# Fitting a minibinder to a peptidase S9 domain

The surface this binder covers is built from an exposed β-strand, the helices on either side of it and the loops around them. It belongs to a peptidase S9 prolyl oligopeptidase catalytic domain-containing protein from an Acidobacteriota bacterium. Every structure and binding verdict here comes from computation, not experiment.

Target sequence: MVVSPIAPANHFFFERGADAIFPEFLDQILRDYNIQDGKLHIAGASNGGLSAFHIAAMYPQYFRSVTGFPGYLHDESESKINALKPLCIYIHVGERDVEWLTPIERQSELLKQKGLHVHFIIEPDQGHGIQTLAGEGAHRLFDQIEQAARGCS

Starting binder, 66 residues: MRLRFRDAARVASSGDVELVRVGILDDDVRLLVVVRPLPDGSDRVYVFIVPFDSDEEEDRFESLFS

Each variant makes one or more swaps in the binder and is compared with the parent, the best design up to that point.

## The central strand and its flanks

Q: Which binds more strongly, the starting design or a variant with valine in place of Leu38?

A: The variant is predicted to be stronger, and it becomes the parent. Leu38, in a binder loop, rests on the target's Gln36, which the shorter valine only grazes. The whole pose shifts, and the binder's Asp43 gains a hydrogen bond to target Asn34. The benefit probably comes from this reseating more than from valine's own contact.

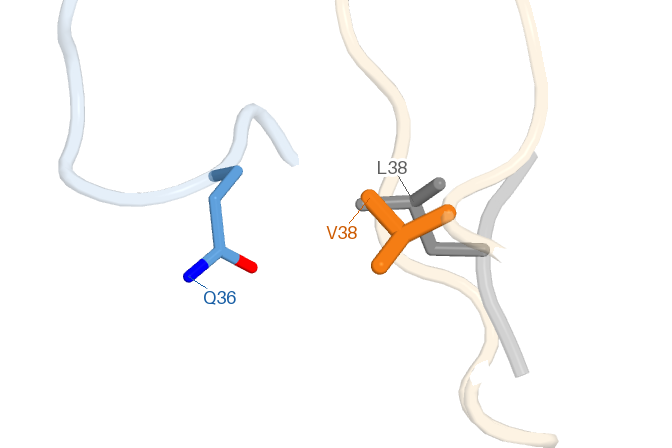
Valine in place of Leu38 beside target Gln36, with the old side chain gray, the new one orange and target residues blue. The close-ups each come from a single predicted structure, whose polar contacts are dashed; the text counts only contacts that most of the models share.

Q: Is it an upgrade to put glutamate in place of both Arg10 and Arg36, and proline in place of Val47?

A: No, it is a large predicted downgrade, and the parent stays. No reliable pose emerges. In the parent, Arg10 has no steady contact, Arg36 lies on target Phe142, and Val47, in the binder's fifth strand, pairs its backbone with target His41. Proline lacks the amide hydrogen used in strand pairing, making it a suspect, but two charge reversals come with it.

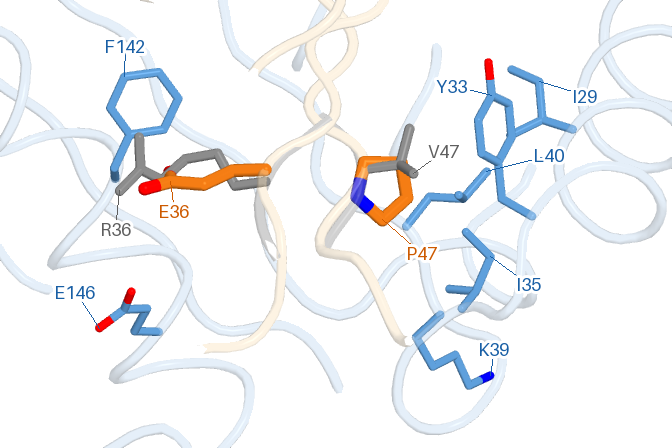
Proline in place of Val47 and glutamate in place of Arg36, with target Tyr33, Ile35, Leu40 and Phe142.

Q: Would phenylalanine in place of Tyr46 leave binding unaffected?

A: Yes, essentially, in the prediction, so tyrosine stays. This fifth-strand ring still meets the target's Gln36, Glu146 and Ala149, though it loses Ile145. The hydroxyl seems to add little.

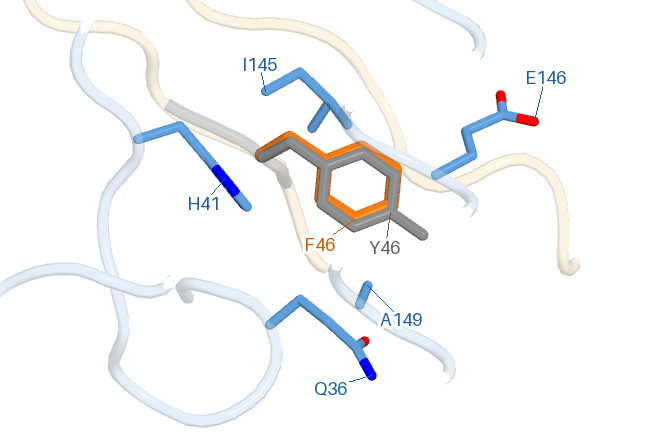
Phenylalanine in place of Tyr46, near target Gln36, Ile145, Glu146 and Ala149.

Q: How does valine in place of Ile24 rank against the parent?

A: The two look equivalent in predicted binding, and isoleucine stays. Shortening this third-strand side chain gives up a contact with target Phe14, which apparently carries little weight.

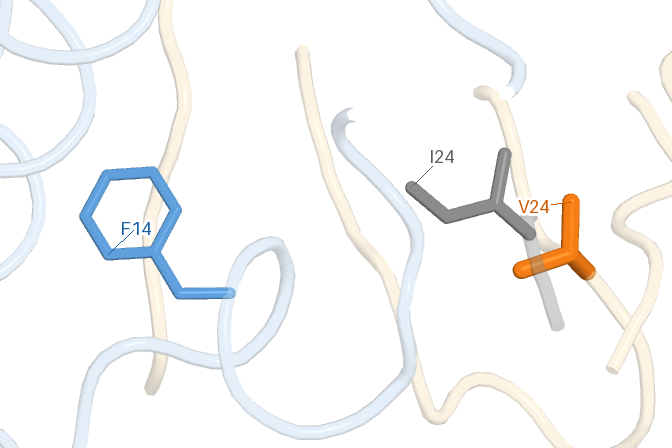
Valine in place of Ile24, near target Phe14.

Q: Is it an upgrade to put histidine in place of Glu18, isoleucine in place of Val22 and isoleucine in place of Pro51?

A: Yes, predicted binding improves, and all three carry forward. In the third strand, His18 hydrogen-bonds to target Tyr33 where glutamate had no steady partner, and position 22 trades target Phe25 for Ile21. Ile51 keeps proline's contacts with target Phe13, Ile42, Ser51 and Ala52, and adds Gly48 plus backbone hydrogen bonds to Ala43 and Ala45. Longer strand pairing is an appealing explanation, though no swap is tested alone.

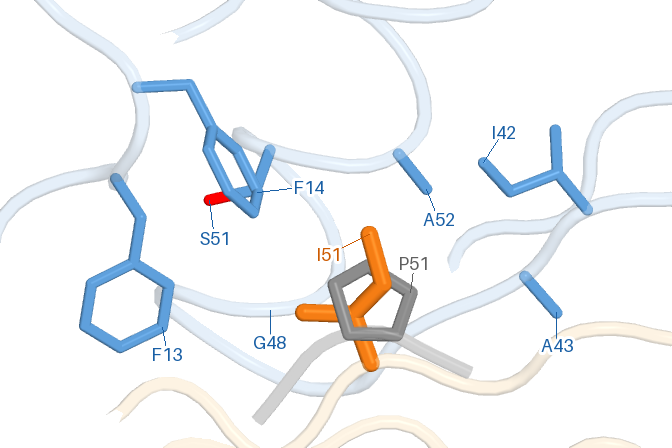
Isoleucine in place of Pro51, among target Phe13, Ile42, Ala43, Gly48, Ser51 and Ala52.

Q: Would tryptophan in place of Val47 leave binding unaffected?

A: No, predicted binding drops sharply, and valine stays. Tryptophan touches the same target residues, Ile29, Tyr33, Ile35 and Leu40, and keeps the backbone bond to His41. Nearby, however, the binder's Val35 loses target Tyr33 and its Val45 loses target Ile35. The bulky ring may be crowding a pocket that valine already fills.

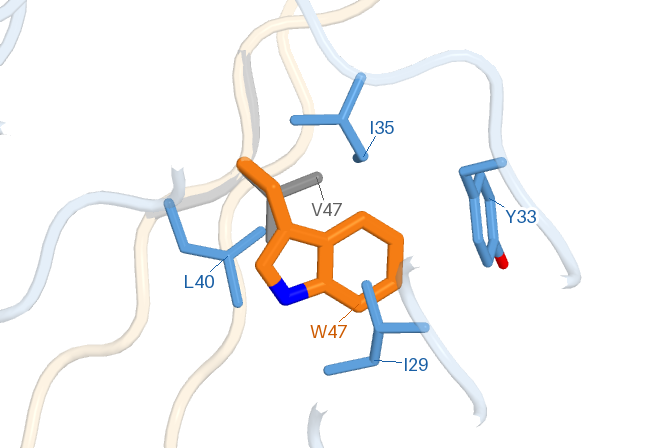
Tryptophan in place of Val47, among target Ile29, Tyr33, Ile35 and Leu40.

Q: Which binds more strongly, the parent or a variant with valine in place of Ile22, isoleucine in place of Val35 and arginine in place of Phe48?

A: The parent is predicted to be stronger and is kept. Position 22 loses target Ile21, while position 35 stays on target Tyr33. Arg48 hydrogen-bonds to the backbone of target Leu141 but gives up phenylalanine's contact with Phe142. A charge on this mostly oily patch could be costly, although the swaps cannot be judged separately.

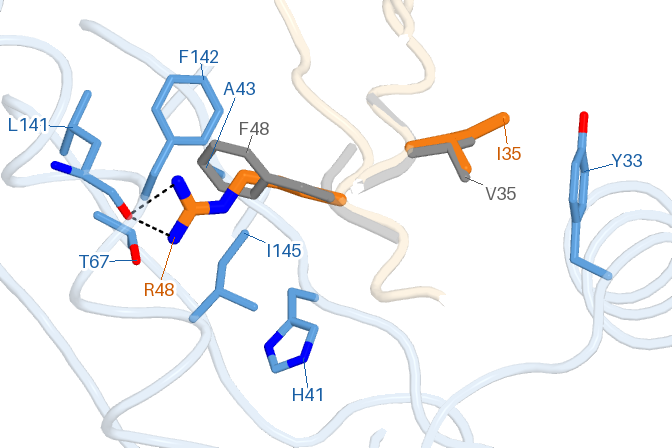
Arginine in place of Phe48 and isoleucine in place of Val35, with target Tyr33, His41, Leu141, Phe142 and Ile145.

Q: Is it an upgrade to put aspartate in place of Arg36, glutamate in place of Arg60 and tyrosine in place of Phe61?

A: No, it is a predicted downgrade, and none is kept. Asp36 only brushes target Phe142, which arginine lay against, and position 60 in the binder's helix remains marginal. Tyr61 keeps target Phe69 and adds a hydrogen bond to the backbone of Ala45. Two new negative charges may be unwelcome, particularly near the target's acidic Asp143 and Glu146, but the cause is not isolated.

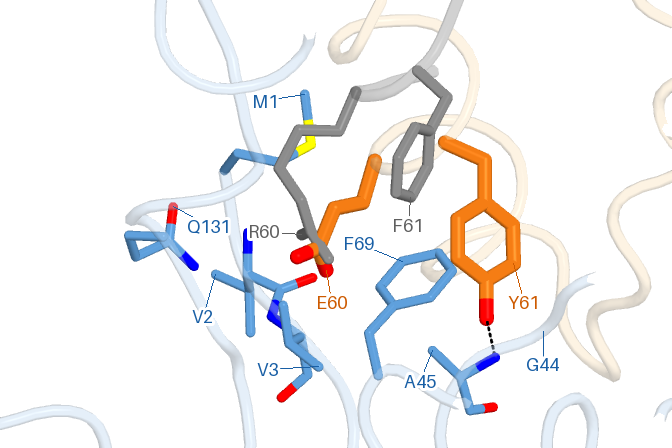
Glutamate in place of Arg60 and tyrosine in place of Phe61, with target Ala45, Phe69 and Gln131.

Q: Would binding be unaffected by isoleucine in place of Leu25, glutamate in place of Val45 and leucine in place of Val50?

A: No, predicted binding rises, and this becomes the parent. Ile25 reaches target Phe13 and Phe22 where leucine had no steady contact, and Leu50 adds target Ala43 to its contact with Phe69. Glu45 loses valine's packing on target Tyr33 and Ile35 but preserves the backbone bonds to Asn34 and Gln36. The added nonpolar contacts may outweigh that loss.

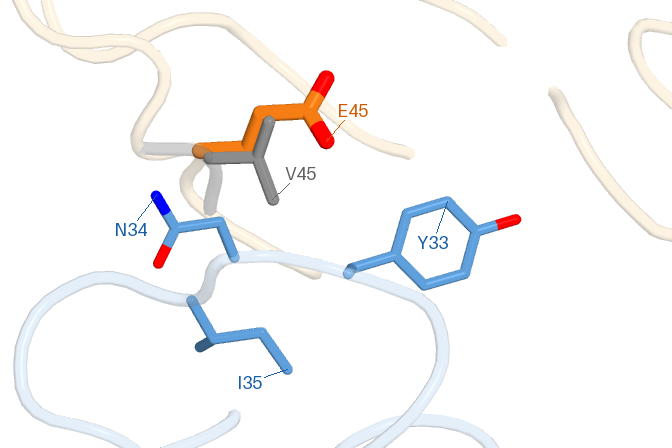
Glutamate in place of Val45, beside target Tyr33, Asn34 and Ile35.

## The flanking helices and the loop at Asn47

Q: How does glycine in place of Ser14 rank against the parent?

A: The parent is predicted to bind far more strongly, so serine stays. From the binder's second strand, serine hydrogen-bonds to target His139. Glycine makes no steady contact, and the binder's Val17 also loses target Phe142. Both the missing bond and glycine's flexibility within a strand could contribute.

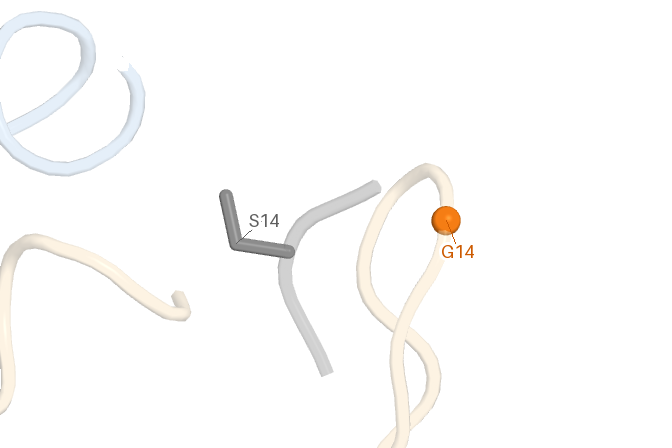
Glycine in place of Ser14, with the old binder laid onto the new pose and no target residue close enough to draw.

Q: Is it an upgrade to put valine in place of Ala12, tryptophan in place of Val17 and alanine in place of Asp53?

A: No, it is a steep predicted downgrade, and the parent stands. Position 12 has no steady contact either way. Trp17 keeps target Phe142 but trades His139 for Ile145, and the binder's Ser14 loses its bond to His139. Ala53 drops aspartate's hydrogen bond to target Asn47 and hardly reaches it. This variant alone cannot say which loss matters.

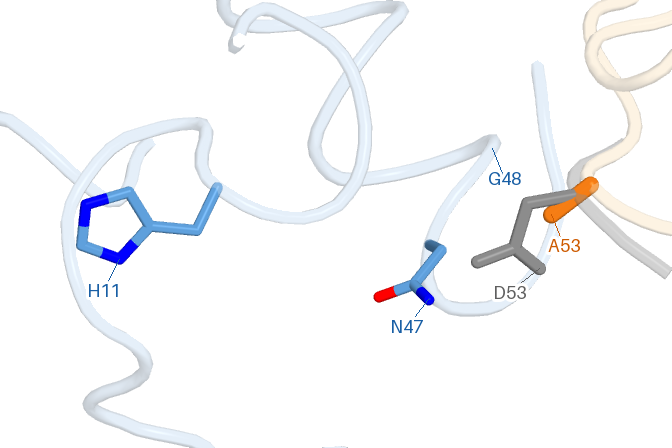
Alanine in place of Asp53, near target His11, Asn47 and Gly48.

Q: Would histidine in place of Leu31 leave binding unaffected?

A: No, predicted binding falls a long way, and leucine stays. From the fourth strand, leucine touches both Phe22 and Phe25 on a target helix, while histidine keeps only Phe22. The binder's Ser14 also loses its bond to target His139. A polar ring probably suits this greasy spot poorly, unsettling the wider fit.

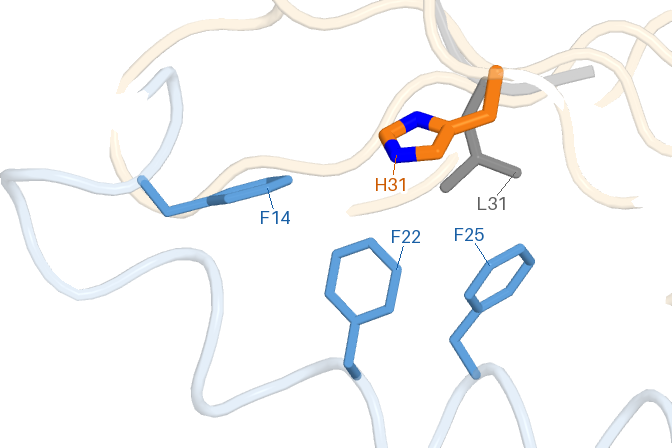
Histidine in place of Leu31, with target Phe14, Phe22 and Phe25.

Q: Which binds more strongly, the parent or a variant with only alanine in place of Asp53?

A: Neither, as modelled, and aspartate stays. In this binder loop, alanine still rests on target Asn47 without the hydrogen bond. That bond looks dispensable, which points to Val12, Trp17 or the combination as the problem in the earlier triple swap.

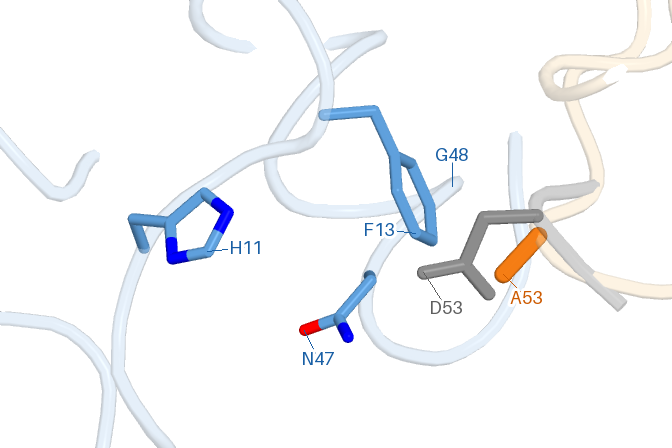
Alanine in place of Asp53, with target His11, Phe13, Asn47 and Gly48.

Q: Is phenylalanine in place of Leu64 an upgrade?

A: No, it is predicted to be a sideways move, and leucine stays. From the binder's helix, the ring keeps target Gly135 and His139 and adds Ala138 and Phe142. The contacts do not explain why the extra coverage brings no gain.

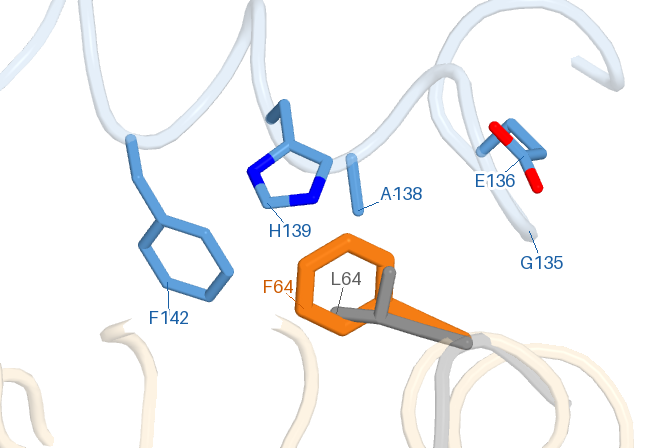
Phenylalanine in place of Leu64, against target Gly135, Ala138, His139 and Phe142.

Q: Would glutamate in place of Leu31 leave binding unaffected?

A: No, predicted binding drops, and leucine again stays. Glutamate holds target Phe25 but loses Phe22. Like histidine, it is polar and meets only one of the two rings, suggesting that this site favors a nonpolar side chain spanning both.

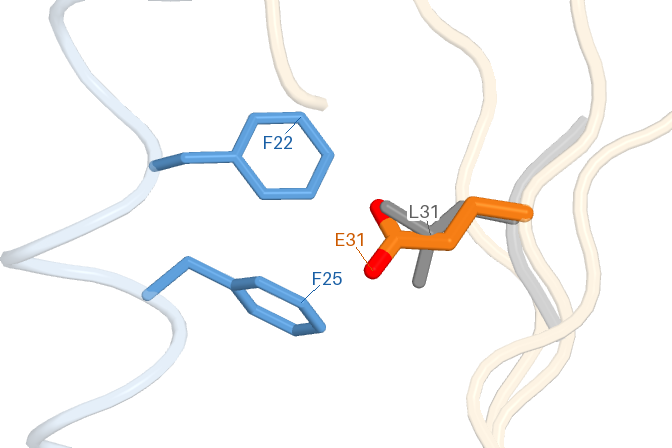
Glutamate in place of Leu31, beside target Phe22 and Phe25.

Q: How does histidine in place of Asp53 rank against the parent?

A: The variant is predicted to be stronger and becomes the parent. Aspartate engages only target Asn47. Histidine lies against target Phe13, Asn47, Gly48 and Ser51, and hydrogen-bonds to Ser51. Since alanine changes little, the gain probably comes from what the ring adds rather than from removing the charge.

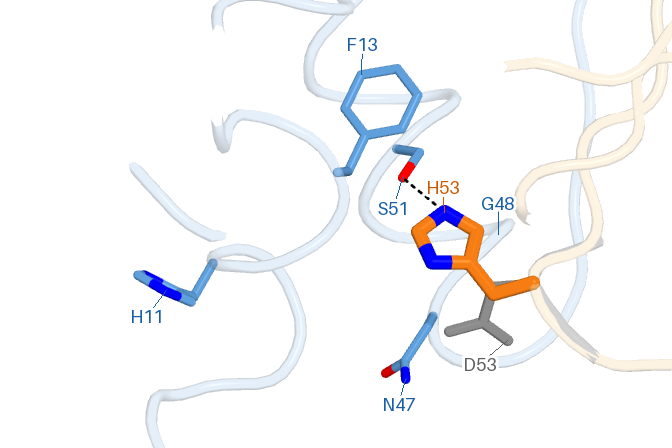
Histidine in place of Asp53, among target Phe13, Asn47, Gly48 and Ser51.

Q: Is it an upgrade to put histidine in place of Val17, tyrosine in place of Leu31 and phenylalanine in place of Ile49?

A: No, it is a predicted downgrade, and the parent is kept. His17 gains a hydrogen bond to target Glu146 but loses His139. Tyr31 keeps target Phe25 and loses Phe22, while Phe49 adds target Phe22 and Ile42 with its backbone pairing intact. The losses echo earlier swaps at 17 and 31, though none can be singled out.

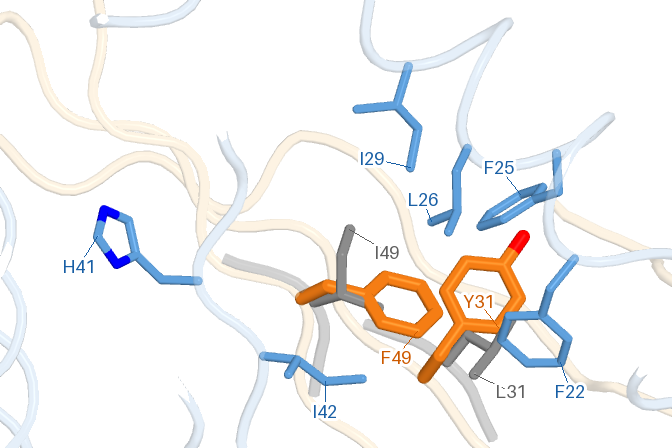
Phenylalanine in place of Ile49 and tyrosine in place of Leu31, with target Phe22, Phe25, Ile29 and Ile42.

## The whole interface

The best design is the variant that introduces His53, and it also carries His18, Ile22, Ile25, Val38, Glu45, Leu50 and Ile51. Its modelled interface is confident, and it is predicted to bind far more strongly than the starting design.

Final binder: MRLRFRDAARVASSGDVHLVRIGIIDDDVRLLVVVRPVPDGSDREYVFILIFHSDEEEDRFESLFS

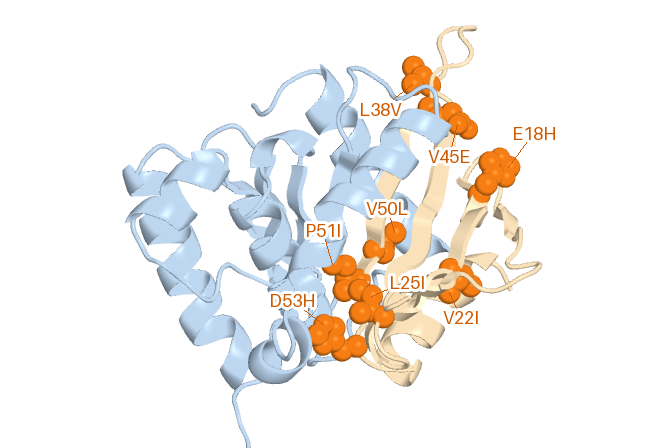
The whole final complex, with the target pale blue, the binder pale orange and side chains that differ from the start as orange spheres.

The predictions favor a binder strand whose backbone pairs with target Asn34, Gln36, His41 and Ala43, here through binder positions 45, 47, 49 and 51. Along that strand, they favor compact valine at 47 in the pocket by target Tyr33, Ile35 and Leu40. The best design also has an aromatic ring at 48 against target Phe142 and branched nonpolar side chains at 49 to 51, though these are supported only by combined swaps.

Around the strand, the predictions favor binder Leu31 spanning target Phe22 and Phe25, Ser14 bonding to target His139, and His53 combining packing with a hydrogen bond to target Ser51. Valine is preferred to leucine at 38, while positions 24, 46 and 64 tolerate conservative swaps.

They disfavor tryptophan at binder position 47, polar side chains at 31 and glycine at 14. With less certainty, because the swaps come in groups, they also argue against proline in the pairing strand, arginine at 48, acidic residues at 36 and large rings at 17.